Designing a minibinder against a YfcL family protein

The starting design is a 78-residue minibinder that lays its first and third helices against a mostly helical face of a YfcL family protein from Alteromonadaceae. None of these binders was made or tested; all structures and binding effects are computed.

Target sequence: MLPPAAAPQSVVEKIAKIESALDDVVNHGSDDELFIASYLQGHFAVEARQLEMQENATITLLDEKMQESLQQAFANNELEGDDAARVSALWAKLMSESR

Starting binder: SKIERYARTLIRIIRGLIEEVEGMVSTPDAARKLREVKEEFERVLRNGGKFIPLLRVLKKAFEDLAQVKVEAIIRARQ

On the binder's first helix, Y6, T9 and I13 rest against the target's aromatic F35 and Y39, while K2 and R5 form salt bridges with target acids. The third helix runs from the target's D31 and L34, past G42, to Q50 and M53. Each variant below makes one change to the binder and is compared with the running best, initially this design.

For F62Y, predicted binding to the target is higher. Both rings, in the middle of the third helix, lie against the target's G42, where the absence of a side chain leaves room. The added hydroxyl shows no hydrogen bond, so the cause is unclear, though the binder's F51 now meets the target's D31 and F35. This variant becomes the running best.

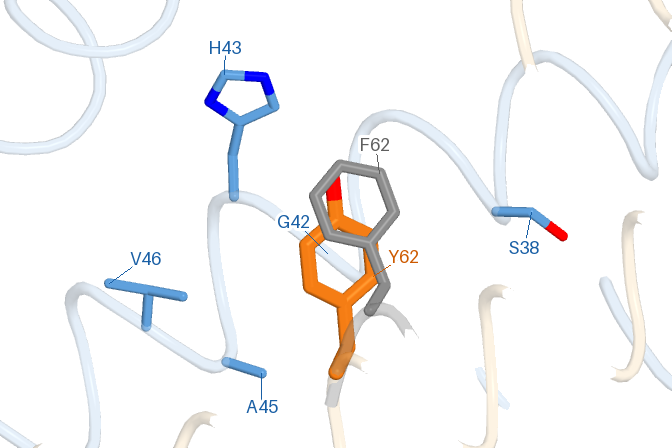
F62Y, with the old side chain gray, the new one orange, and target residues including S38, G42 and H43 blue. Here and below, any dashes link polar atoms that lie close in one sampled model; only those that persist from model to model count as bonds in the text.

A change is made to the binder: V70I. Predicted binding is essentially unchanged. Far along the third helix, valine touches the target's L2, whereas isoleucine meets its R49, Q50 and M53. The trade appears even, and valine stays.

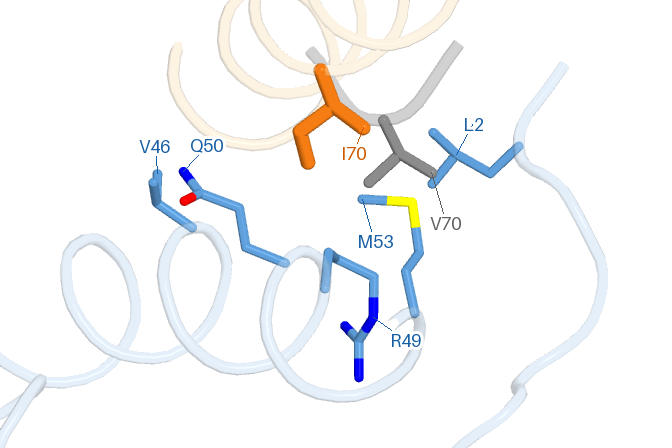
V70I beside the target's L2, R49, Q50 and M53.

With V70P, the binder is expected to bind much less avidly. Valine rested against the target's L2, but the proline variant cannot be placed reliably on the target. Proline lacks the backbone NH needed for helical hydrogen bonding and probably distorts the third helix, so the change is dropped.

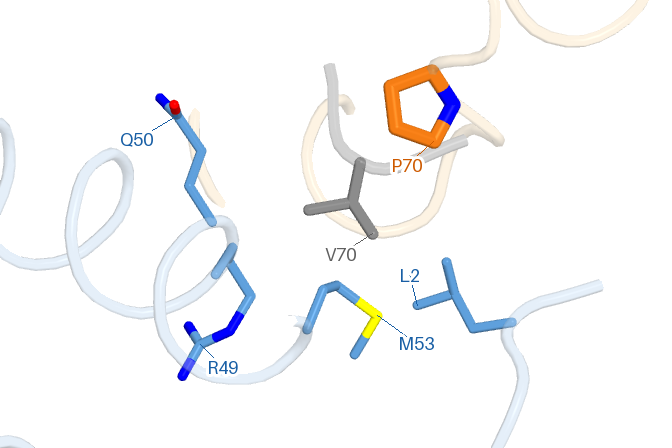
V70P laid onto the earlier design's pose, near the target's L2, R49, Q50 and M53.

As a result of L10K, predicted affinity decreases sharply. This first-helix leucine sits against the target's F35, and with lysine no dependable arrangement of the complex emerges. Burying a charge in this nonpolar spot may upset the interface or the binder's own fold. Leucine remains.

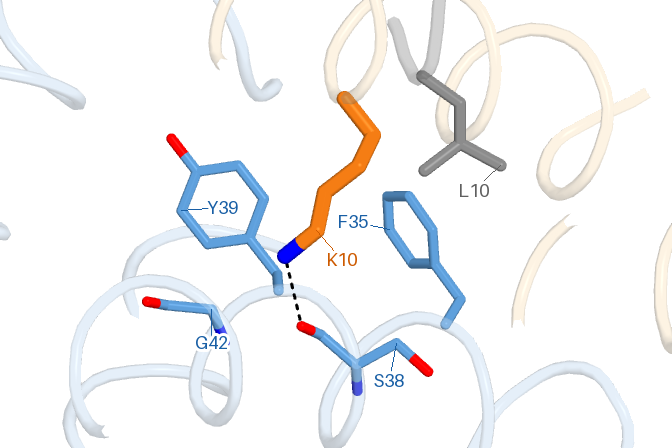
L10K with the target's F35, S38, Y39 and G42.

For L55E, modelled binding to the target is lower. Glutamate keeps this third-helix position in contact with the target's L34, but brings a negative charge close to the target's D31. Repulsion and a poorer nonpolar match are plausible causes, and the binder's F51 also loses its contacts with the target's D31 and F35. The variant is set aside.

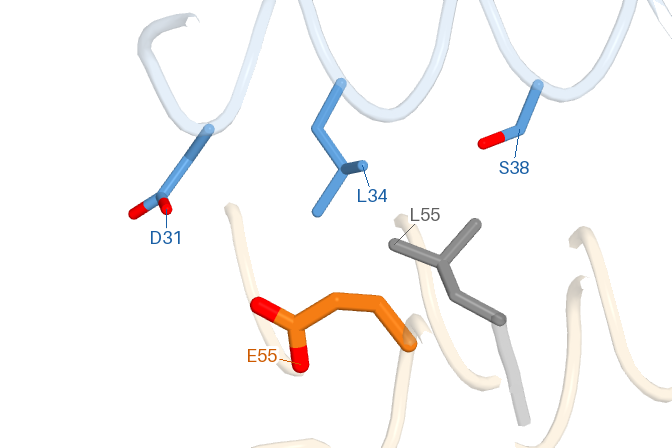
L55E next to the target's D31, L34 and S38.

The binder receives L58V, and the predicted outcome for binding is a large improvement. Leucine and valine alike only graze the target's S38, so their own contacts do not explain it. The smaller side chain may let the third helix settle differently: the binder's Y62 gains a hydrogen bond to the backbone of target S38 and contact with target Q41, while the binder's A66 meets target A45. L58V joins F62Y in the running best.

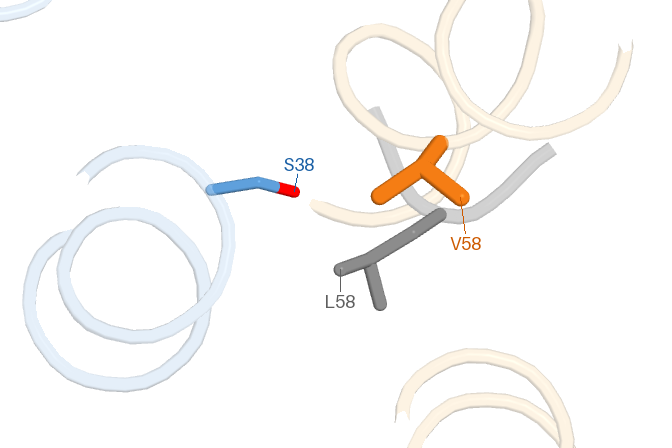
L58V and the target's S38.

With D64V, the prediction is that the binder may well bind more avidly. Neither side chain at this third-helix position keeps in touch with the target, so the effect is presumably indirect. Elsewhere, the binder's R12 gains a salt bridge to target E80 and its Y62 meets target H43, but other salt bridges and the hydrogen bond to target S38 disappear, leaving no clear explanation. The running best now carries F62Y, L58V and D64V.

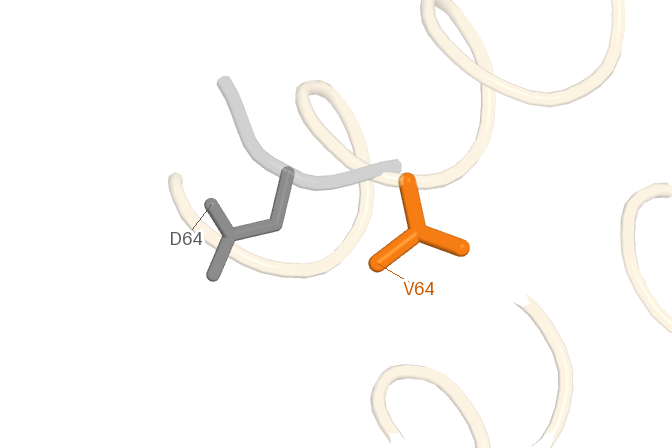
D64V, with no target residue near enough to draw.

As a result of Y6R, computed affinity holds. On the first helix, tyrosine hydrogen-bonds to the target's D32 and R86 and leans on its F35. Arginine keeps the F35 contact and forms salt bridges with the target's D32 and D83, but the nearby positive R86 may offset them. Tyrosine is retained.

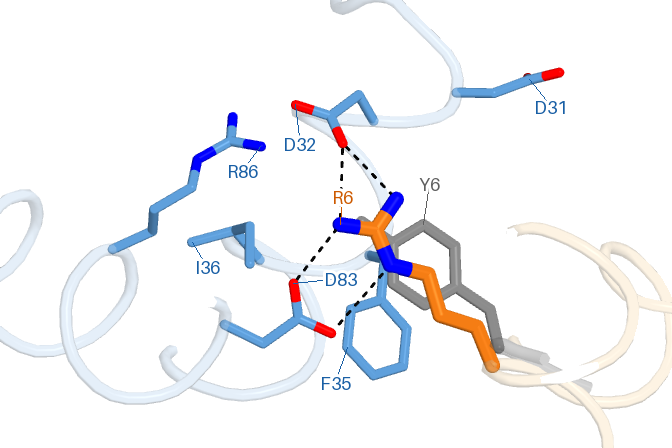
Y6R among the target's D32, F35, D83 and R86.

For I73Y, predicted binding to the target is steady. Near the end of the third helix, contact shifts from the target's Q50 to its M53, while the binder's R77 loses a hydrogen bond to that methionine's backbone. The ring brings no evident advantage and is not kept.

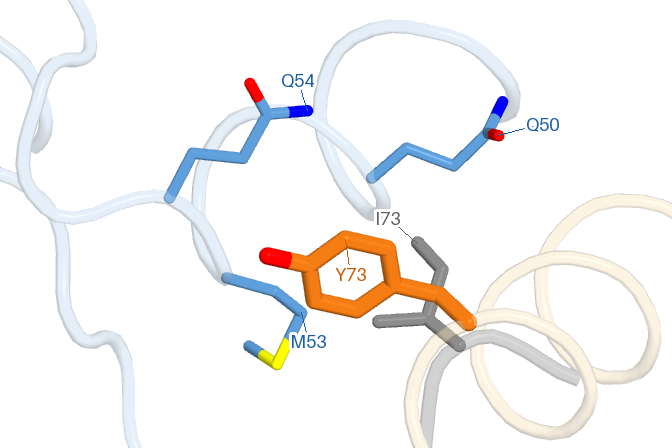
I73Y alongside the target's Q50, M53 and Q54.

A change is made to the binder: Y6E. The computed outcome for binding is about the same. Glutamate gives up tyrosine's hydrogen bonds and sits near the target's acidic D32 and D83, yet still lies against its F35. That preserved contact may matter more than charge here. The running best stands.

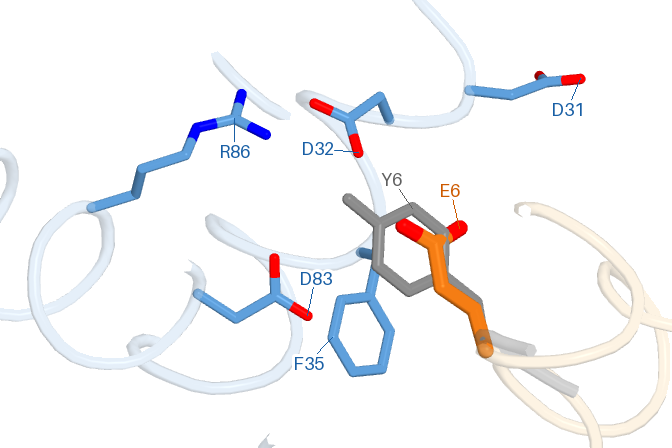
Y6E near the target's D32, F35, D83 and R86.

With F51Y, the binder is expected to bind much as before. Early in the third helix, either ring rests on the target's D31 and F35. Tyrosine adds hydrogen bonds to their backbones, which may only repay the cost of taking its hydroxyl out of water. Phenylalanine stays.

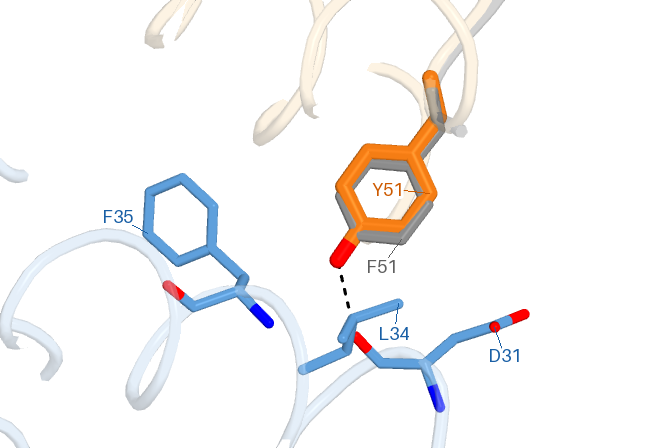
F51Y beside the target's D31, L34 and F35.

After L55V, predicted affinity holds. Valine preserves leucine's contact with the target's L34, which the binder's F51 now reaches too. This suggests that glutamate's trouble here was its charge or polarity, since a smaller nonpolar residue serves. The change is not carried forward.

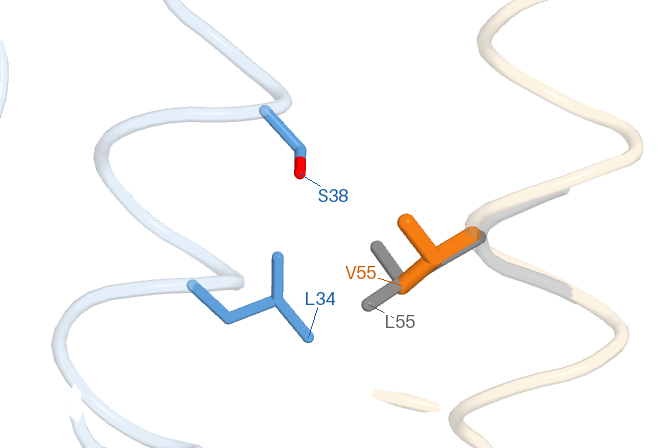
L55V with the target's L34 and S38.

For I13V, modelled binding to the target is steady. Isoleucine on the first helix presses against the target's Y39, whereas the shorter valine merely brushes it and the target's E78. Close contact here seems to contribute little, and the running best keeps isoleucine.

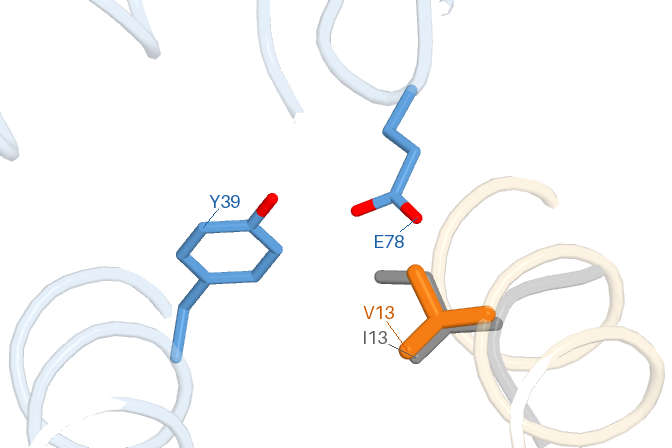
I13V near the target's Y39 and E78.

The binder receives F51N, and the predicted outcome for binding is a steep decline. The ring covered the target's D31 and F35, but small, polar asparagine hardly reaches D31. Further along the helix, the binder's Y62 and L65 lose contact with the target's H43 and V46, respectively. Nonpolar bulk at position 51 probably helps seat the helix, and the variant is discarded.

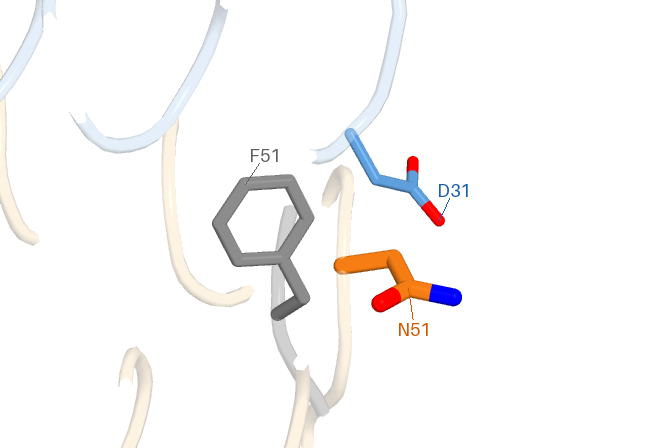
F51N and the target's D31, with the old binder laid onto the new pose.

With Y6F, the binder may well bind just as before, according to the prediction. Removing the hydroxyl removes the hydrogen bonds to the target's D32 and R86, while the ring still lies against its D32 and F35. Those bonds look dispensable, in line with the other changes here. The running best is unchanged.

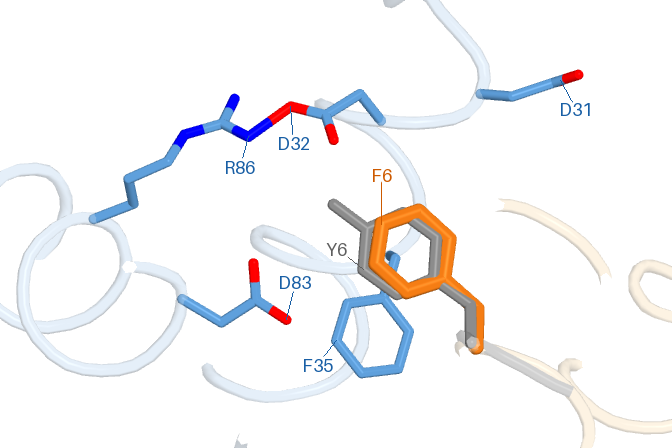
Y6F among the target's D32, F35 and R86.

As a result of A7N, computed affinity stays level. Neither residue at this first-helix position makes lasting contact with the target. The binder's R5 gains a hydrogen bond to the backbone of target E80 as its R12 loses a salt bridge to the same residue, perhaps an even exchange. Alanine remains.

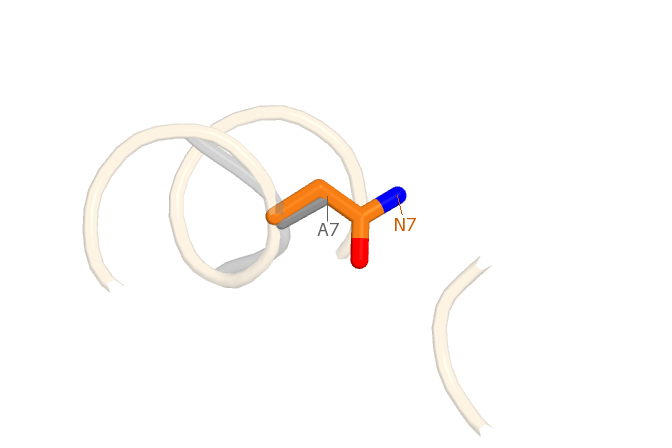
A7N, with no target residue close enough to show.

For K69R, predicted binding to the target is steady. Lysine on the third helix lies along the target's V46 and Q50. Arginine keeps Q50 and exchanges V46 for a salt bridge with the target's E47. Salt bridges exposed to water often add little, which may apply here, and lysine stays.

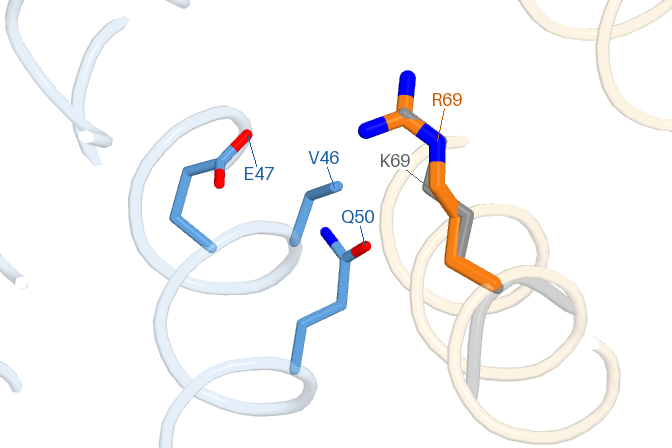
K69R next to the target's V46, E47 and Q50.

A change is made to the binder: Y62F, restoring the original residue. Predicted binding is about the same. Both rings lie against the target's G42 and H43. Tyrosine helped earlier, so its hydroxyl may have become unnecessary once L58V and D64V were present. It nonetheless stays in the running best.

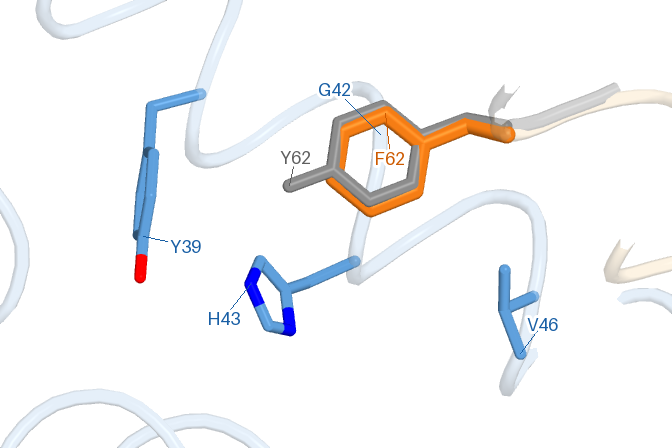
Y62F with the target's Y39, G42, H43 and V46.

With F51L, the binder is expected to bind about as avidly as before. Leucine keeps the contact with target D31 but not F35, and the binder's I13 picks up target E78. Taken with tyrosine and asparagine, this suggests that position 51 needs a sizeable, largely nonpolar side chain, which need not be aromatic. The change is not adopted.

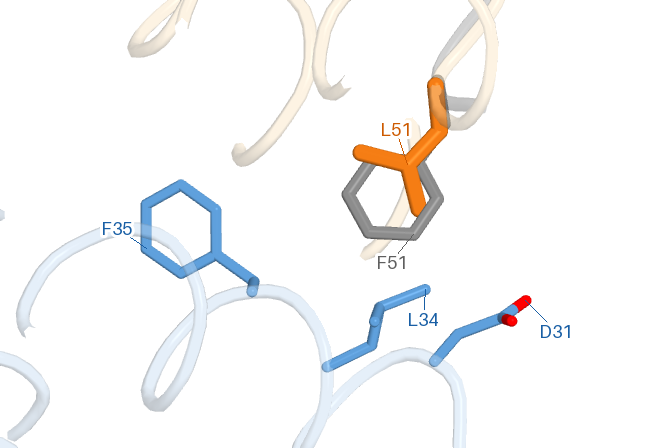
F51L beside the target's D31, L34 and F35.

The best design overall carries F62Y, L58V and D64V. It is predicted to bind far better than the start, and its interface is modelled with confidence.

Final binder: SKIERYARTLIRIIRGLIEEVEGMVSTPDAARKLREVKEEFERVLRNGGKFIPLLRVVKKAYEVLAQVKVEAIIRARQ

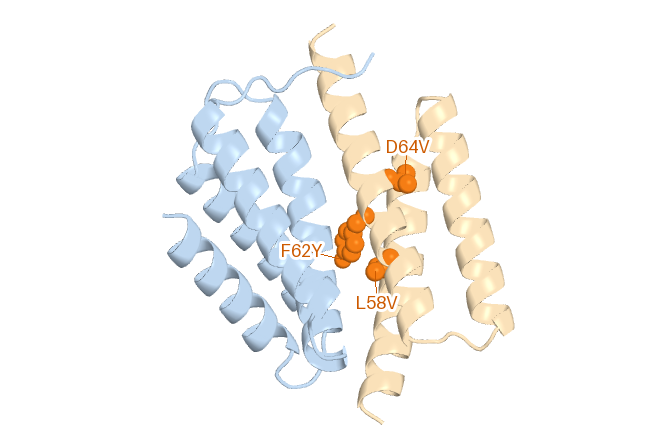
The final complex, with the target pale blue, the binder pale orange and the side chains that differ from the start as orange spheres.

Against this target, the predictions favor nonpolar cover over the patch around its D31, L34 and F35. On the binder, that means phenylalanine, tyrosine or leucine at 51, leucine or valine at 55, and leucine at 10. They also favor valine at 58 and 64, probably for indirect reasons, in a third helix that sets an aromatic ring at 62 over the target's G42 and H43.

The margins are more forgiving. Every side chain tried at binder position 6 keeps touching the target's F35 and fares alike, and positions 13, 69, 70 and 73 each accept an alternative. New salt bridges or hydrogen bonds from 6, 51 or 69 bring no predicted gain. What the predictions disfavor is lysine at 10, an acid at 55 beside the target's D31, a small polar residue at 51, and proline within the helix at 70.